# Minibinder variants against a PqqD family protein

The target is a PqqD family protein from Polyangiaceae.

Target sequence: MTEPRLPRPNPQVLFTELDDGTGVLLHLDTKFYFTLNAAAVIVWKSLAEPIAEPGVIAERITSLFRVDRETAARDVDSVLREMLEDGLVLPA

Starting binder sequence: NNEADKNGRRPVFRPGVSIEELKEILEEAKKKGWSKEELGKKRAVFVKKEAKLVAKEDPDRTEEEAARILTEVFNAFAEFWFKQNQ

Co-folded model of the target and the binder:
């Protein structure tokens, strides 16, 4: 049985969604906040779901925005790596 | 930088400023027993100052957008902070 490889939201990070679909993450330990565009909000929310792979997230991005699947997949991987670097998400 | 970032097609997150000043504001509010009105005045001062900095450093954000975001940051942190410091 293979465990999911997606990172998980850091429980010390608060998420607030704005009425325009953008969002804010507040890292309670580092004392920084981060703004998310609408696509990044989709990525963040997807991490709390039982998703088996990043490809599902990329498909959601493609279905909601004008972007091809390969580009969406690369962008999702890139943003997850950045979130890991800033401690917003934790390794699986 | 590409136009996909500006149109929301590429997932993007951007660091803001430290929220340590918000903690200091809330600590003073509790210590001095500020009313909701006084806390709101301090929030407005903080938001106006920080929104100018954000807009100056991020060409994709107007001061108005930054102020709206920072107001939500303040309110979210205040709600969390007061629950933890009852």
């Amino acid at each position: 049985m293979t465990e999911p490889r997606l990172p998980r939201p850091n429980p010390q990070v608060l998420f607030t969604e704005l009425d325009d679909g953008t969002g804010v993450l507040l890292h309670l330990d580092t004392k920084f906040y981060f703004t998310l565009n609408a696509a990044a909000v989709i990525v963040w929310k997807s991490l709390a779901e039982p998703i088996a792979e990043p490809g599902v997230i990329a498909e959601r991005i493609t279905s909601l925005f004008r972007v091809d699947r390969e580009t969406a997949a690369r962008d999702v991987d890139s943003v997850l790596r950045e979130m890991l670097e800033d401690g917003l998400v934790l390794p699986a | 930088n590409n136009e996909a970032d500006k149109n929301g097609r590429r997932p993007v997150f951007r660091p803001g400023v430290s929220i340590e000043e918000l903690k200091e504001i809330l600590e003073e509010a509790k210590k001095k027993g500020w009313s909701k009105e006084e806390l709101g005045k301090k929030r407005a001062v903080f938001v106006k100052k920080e929104a100018k900095l954000v807009a100056k450093e991020d060409p994709d954000r107007t001061e108005e957008e930054a102020a709206r975001i920072l107001t939500e940051v303040f309110n979210a942190f205040a709600e969390f902070w007061f629950k933890q410091n009852q």

All structures and binding effects described here are computed predictions, not laboratory measurements.

## The third helix and the loop before the first helix

The first mutant changes glutamate 72 to asparagine in the binder's third helix, where the glutamate rests against target Leu18. Predicted affinity is about the same, so the starting design remains the baseline. Asn72 keeps the contact, which suggests that it needs no charge.

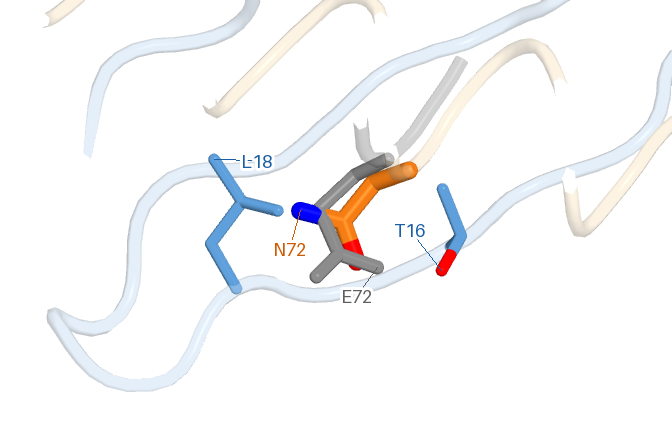
Glutamate 72 to asparagine, with the old side chain in gray, the new one in orange, and target Thr16 and Leu18 in blue. The close-ups each come from a single predicted structure, whose polar contacts are dashed; a bond that most other predictions lack is treated as absent in the text.

Serine 18 to valine alters a binder loop residue that lies against target Phe32. The mutant ranks level with the baseline. Valine makes no lasting contact, so the serine's probably contributes little.

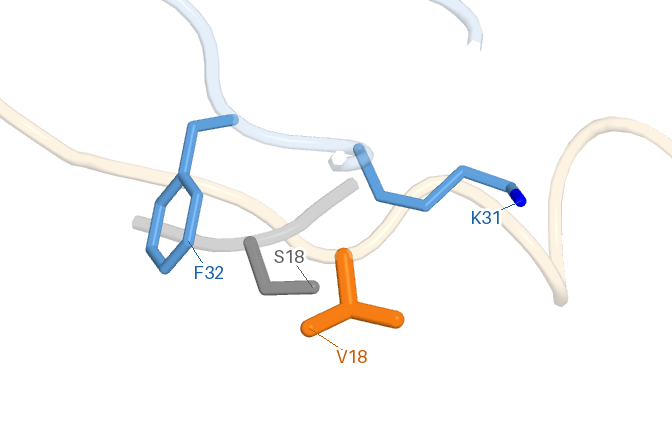
Serine 18 to valine, with target Lys31 and Phe32.

In the third helix, valine 73 to tryptophan replaces a side chain nestled among target Val24, Leu26 and Tyr33. This is a poorer predicted binder. It cannot be placed reliably on the target, plausibly because the indole is too big for a spot that accommodates valine.

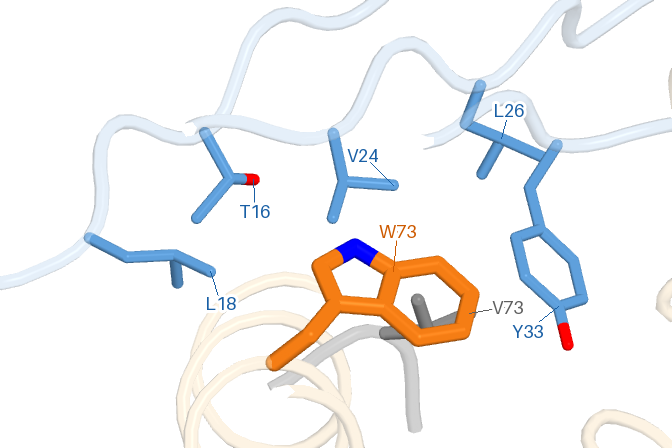
Valine 73 to tryptophan, with target Val24, Leu26 and Tyr33.

Farther along, phenylalanine 80 to tryptophan enlarges a ring that touches target Leu14 and Leu28. The ranking hardly moves, and Phe80 stays. Tryptophan meets the same leucines, so this site seems to have room for either ring.

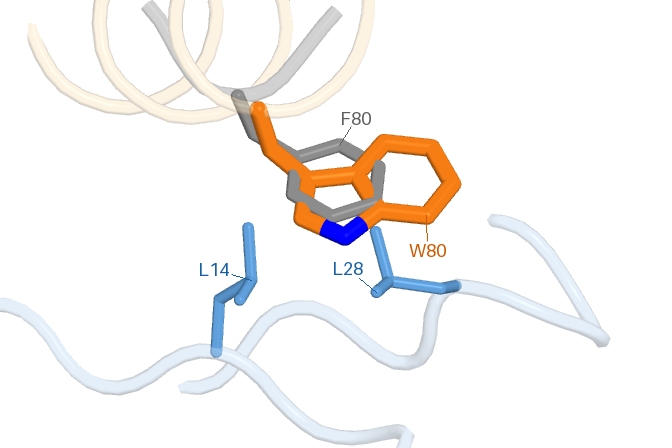
Phenylalanine 80 to tryptophan, with target Leu14 and Leu28.

## The strand and its flanking loops

The next mutant combines proline 11 to threonine with valine 12 to arginine, where the binder's strand begins. Pro11 has no steady partner, and Val12 only grazes target Thr35 and Leu36. Predicted binding is essentially unchanged. The new contacts are just as light, with Thr11 near target Phe34 and Thr35, and Arg12 near target Phe32, Tyr33 and Phe34.

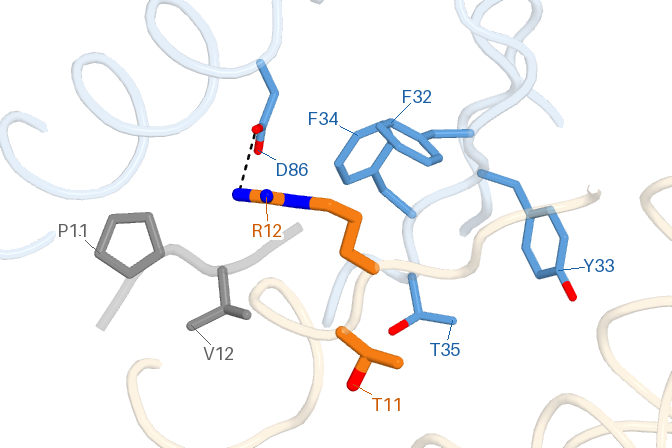
Proline 11 to threonine and valine 12 to arginine, with target Phe32 through Thr35 and Asp86, and the old binder laid onto the new pose.

Serine 18 to asparagine returns to the loop position beside target Phe32. It ranks alongside the baseline. Asn18 hydrogen-bonds to the backbone of target Thr30 and leans on target Lys31 and Phe32, but the new bond may only repay the cost of displacing water.

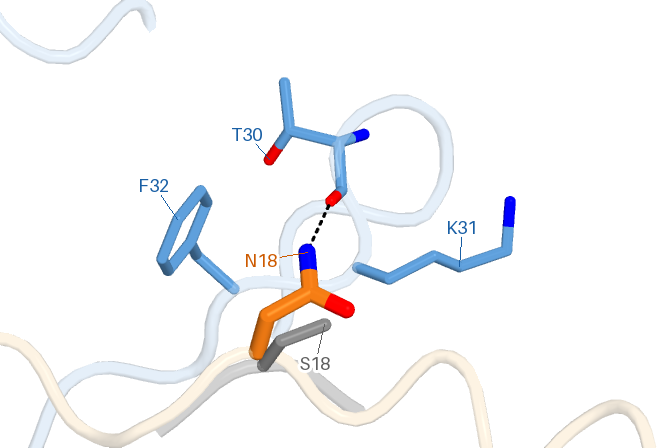
Serine 18 to asparagine, with target Thr30, Lys31 and Phe32.

Arginine 10 to valine removes a charge from the loop before the strand, where the arginine brushes target Asn37. Predicted affinity holds steady, and Arg10 stays. Val10 has no regular contact, while binder Phe77 gains one with target Leu14; neither difference seems to count for much in this pose.

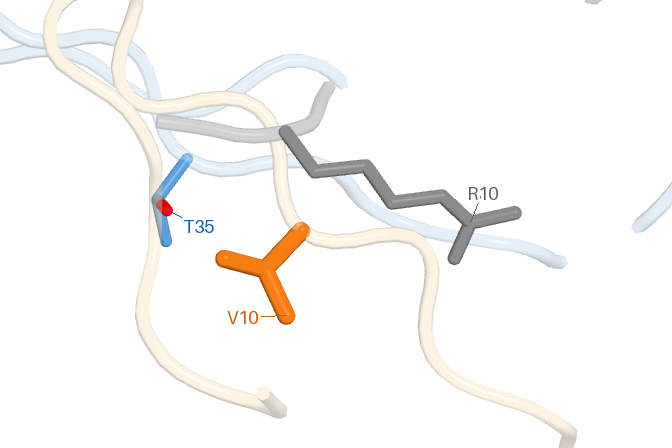
Arginine 10 to valine, with target Thr35 and the old binder superimposed on the new pose.

In the same loop, glycine 8 to glutamine adds a side chain where the binder skims target Asn37 and Ala39. The mutant ranks about the same. Gln8 hydrogen-bonds to target Asn37, a gain perhaps offset by having to order a flexible side chain.

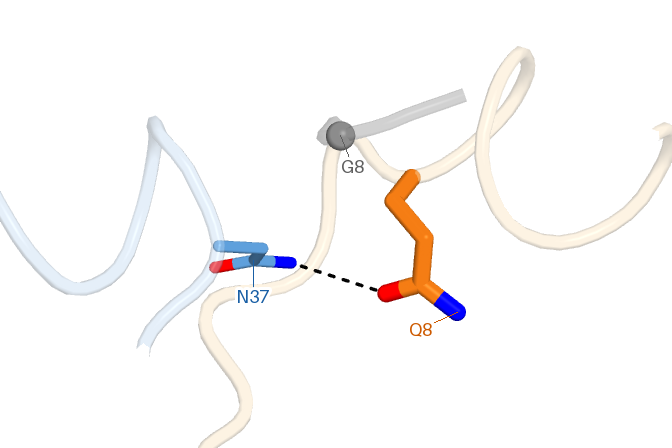
Glycine 8 to glutamine, with target Asn37.

Proline 15 to tyrosine falls within the strand, where the proline makes only glancing contact with target Tyr33 and Phe34. Predicted affinity is higher, and this mutant becomes the baseline. The pose shifts: Tyr15 forms a backbone hydrogen bond with target Tyr33 and lies against that residue and target Thr35. Binder Pro11 and Val17 also gain backbone bonds, to target Asn37 and Lys31 respectively. Proline lacks an amide hydrogen and suits strands poorly, so its removal probably lets the two strands pair, though the tyrosine ring may contribute too.

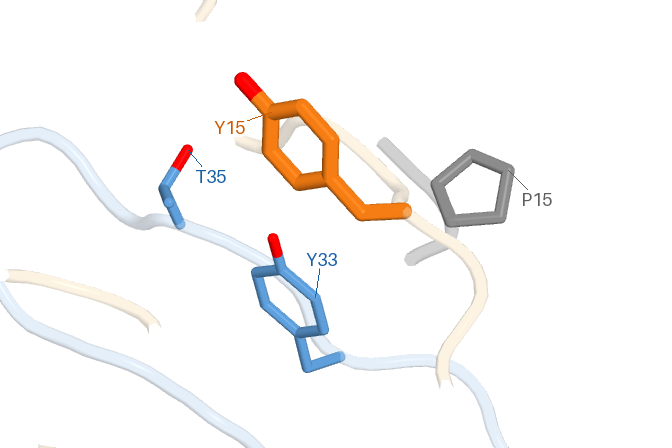
Proline 15 to tyrosine, with target Tyr33 and Thr35 and the old binder laid onto the new pose.

With Tyr15 in place, asparagine 7 to serine changes a loop residue that has no stable target contact. There is no appreciable effect on predicted binding. Ser7 just reaches target Asn37 and appears peripheral.

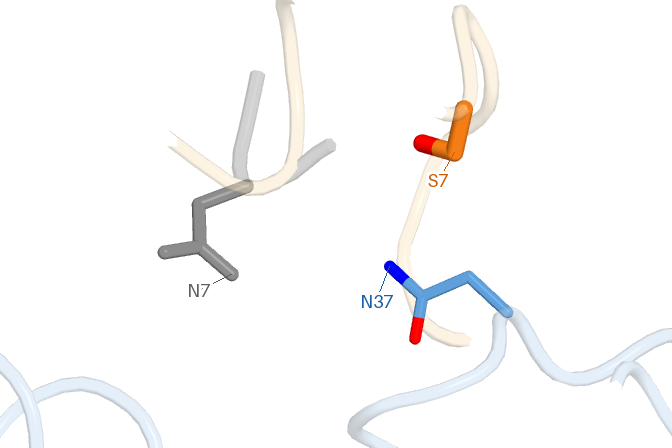
Asparagine 7 to serine, with target Asn37 and the old binder overlaid on the new pose.

At the strand's far end, valine 17 to aspartate replaces a residue that pairs with the backbone of target Lys31 and sits against target Tyr33. The change is predicted to weaken binding. Asp17 loses both interactions and merely grazes target Lys31 and Phe32. Binder Val73 gains contact with target Val24, but binder Lys23 now lies near the like charge of target Lys31. Aspartate is a poor strand former and a poor partner for an aromatic face, which likely loosens this end.

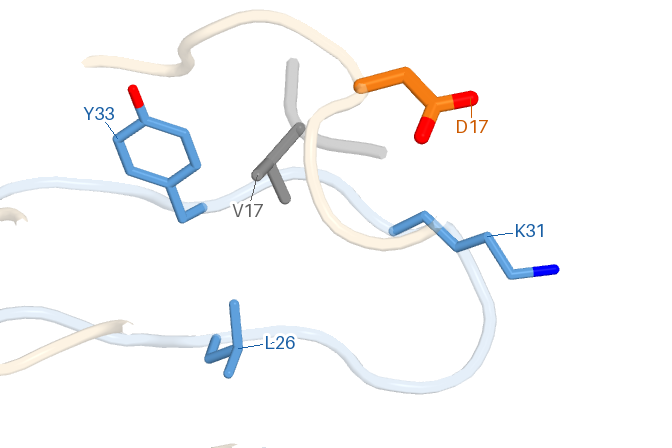
Valine 17 to aspartate, with target Leu26, Lys31 and Tyr33.

## The edges of the helical face

Arginine 68 to leucine alters a third-helix residue that, in this baseline, lightly touches target Leu18 and Asp20. The mutant is an equivalent predicted binder. Leu68 makes no steady contact, suggesting that little depends on this position.

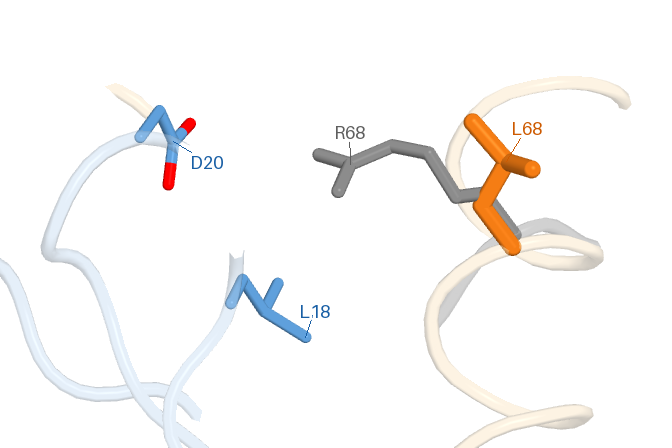
Arginine 68 to leucine, with target Leu18 and Asp20.

In the second helix, valine 54 to isoleucine extends a side chain just within reach of target Tyr33. It ranks lower. Ile54 actually makes fuller contact with that tyrosine, so the contacts do not explain the loss.

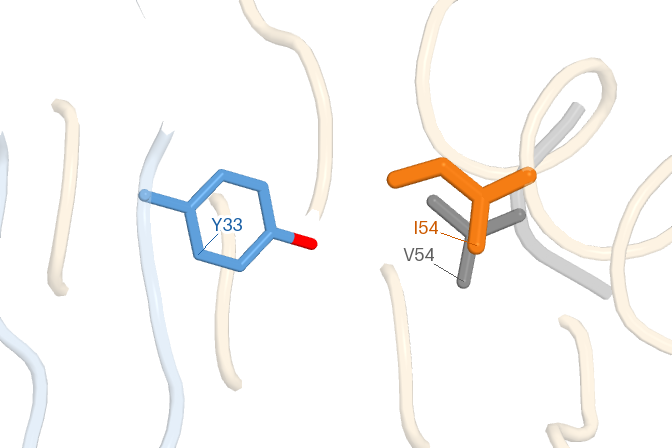
Valine 54 to isoleucine, with target Tyr33.

## Side chains along the strand and third helix

Phenylalanine 13 to lysine changes a strand residue whose backbone pairs with target Thr35. Predicted affinity is far higher, and Lys13 joins Tyr15 in the baseline. The backbone bond persists, and binder Arg10 gains a salt bridge to target Glu82. The lysine gains no contact itself, so the effect may be indirect, with a flexible, charged side chain helping the neighboring loop settle against the target's acidic helix.

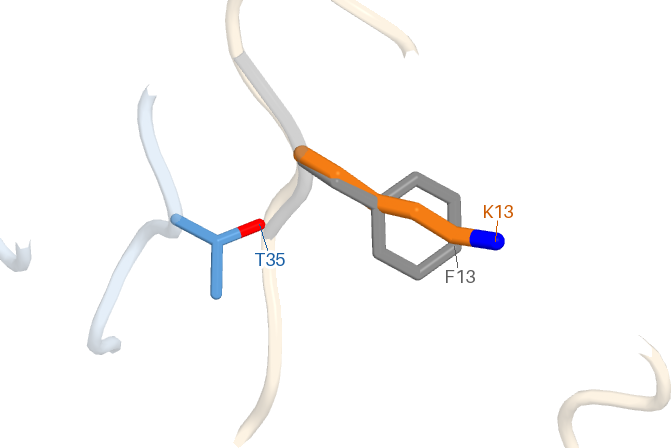
Phenylalanine 13 to lysine, with target Thr35.

Lysine 13 to arginine varies the same position, still paired with target Thr35. The two rank about equally, and lysine stays. Arginine keeps the backbone bond, although binder Val12 loses contact with target Met83. Either long, positive side chain appears to serve.

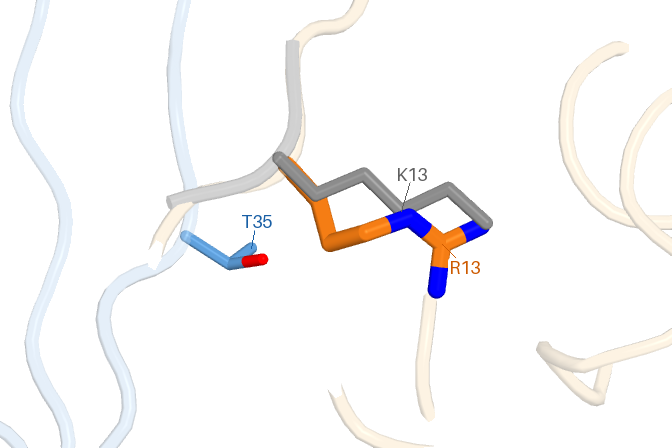
Lysine 13 to arginine, with target Thr35.

Another mutant couples glycine 16 to glutamate, in the strand, with phenylalanine 80 to tryptophan, in the third helix. Gly16 skims target Lys31, Phe32 and Tyr33, while Phe80 rests on target Leu14 and Leu28. Together the changes are predicted to strengthen binding, and both enter the baseline. Glu16 lies against target Phe32, and Trp80 keeps both leucines. Replacing glycine may stiffen the strand as well as add contact. Trp80 alone was neutral, but on an earlier baseline, and Glu16 is never tried alone, so neither can take sole credit.

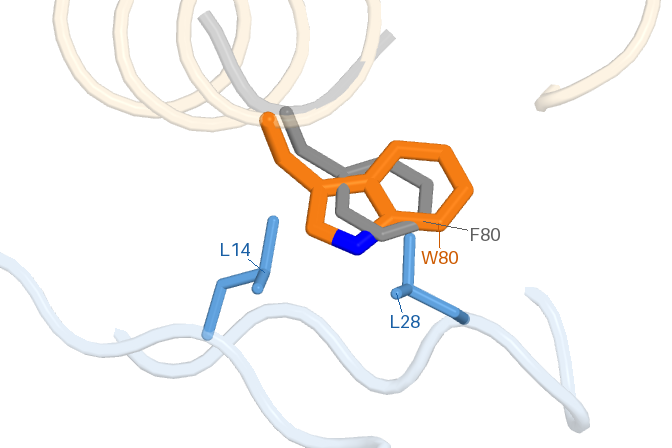
Phenylalanine 80 to tryptophan in the double mutant, with target Leu14 and Leu28.

Glutamate 72 to tyrosine puts a ring at the helix position touching target Leu18. Predicted affinity is much the same, so Glu72 stays. Tyr72 reaches target Thr16 as well as Leu18, binder Ala76 meets that threonine, and binder Arg68 forms salt bridges with target Asp19 and Asp20. Binder Ile69, however, loses target Tyr33. The gains and the loss may cancel, or this edge may simply contribute little.

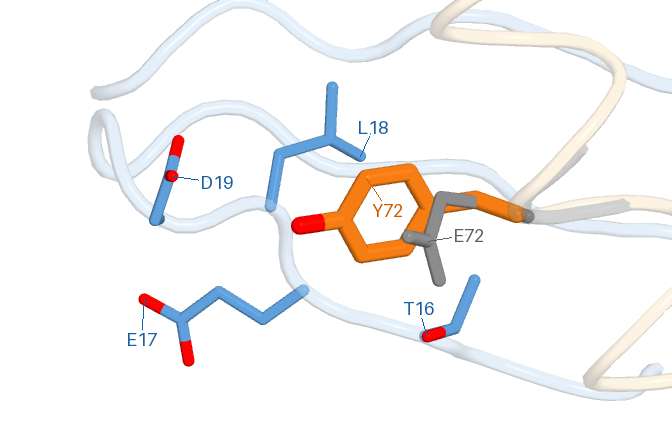
Glutamate 72 to tyrosine, with target Thr16, Glu17, Leu18 and Asp19.

## The interface as a whole

The best design of the series carries Lys13, Tyr15, Glu16 and Trp80, and is a far better predicted binder than the start.

Final binder sequence: NNEADKNGRRPVKRYEVSIEELKEILEEAKKKGWSKEELGKKRAVFVKKEAKLVAKEDPDRTEEEAARILTEVFNAFAEWWFKQNQ

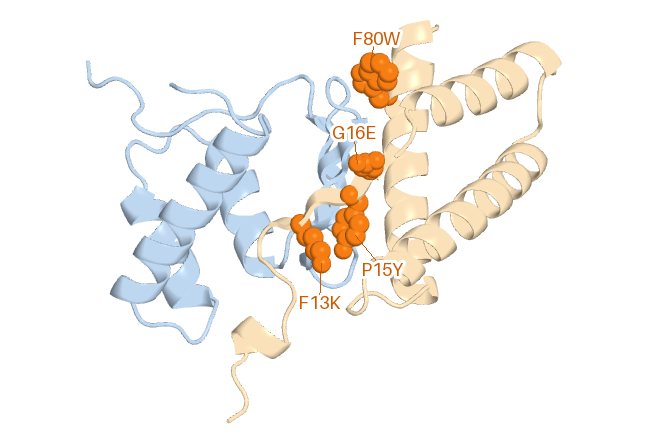
The final complex, with the target in pale blue, the binder in pale orange, and side chains that differ from the start as orange spheres.

The predictions favor a binder strand that pairs with the target's backbone, joining binder positions 11, 13, 15 and 17 to target Asn37, Thr35, Tyr33 and Lys31. Along it they prefer lysine or arginine to phenylalanine at 13, tyrosine to proline at 15, and valine to aspartate at 17. Glutamate at 16, against target Phe32, is favored together with tryptophan at 80. Positive side chains complement the target's acidic helix, with binder Arg10 bridging to target Glu82 and binder Arg14 to target Asp86.

The binder's third helix supplies a hydrophobic face. Its Ile69, Leu70 and compact Val73 gather around target Tyr33, binder Phe77 covers target Leu26 and Leu28, and a large aromatic at 80 meets target Leu14 and Leu28.

The predictions argue against interrupting the strand at 15 or 17, and against adding bulk near target Tyr33 through tryptophan at binder position 73 or isoleucine at 54. Extra peripheral contacts from binder positions 8, 18 and 72 bring no clear predicted gain.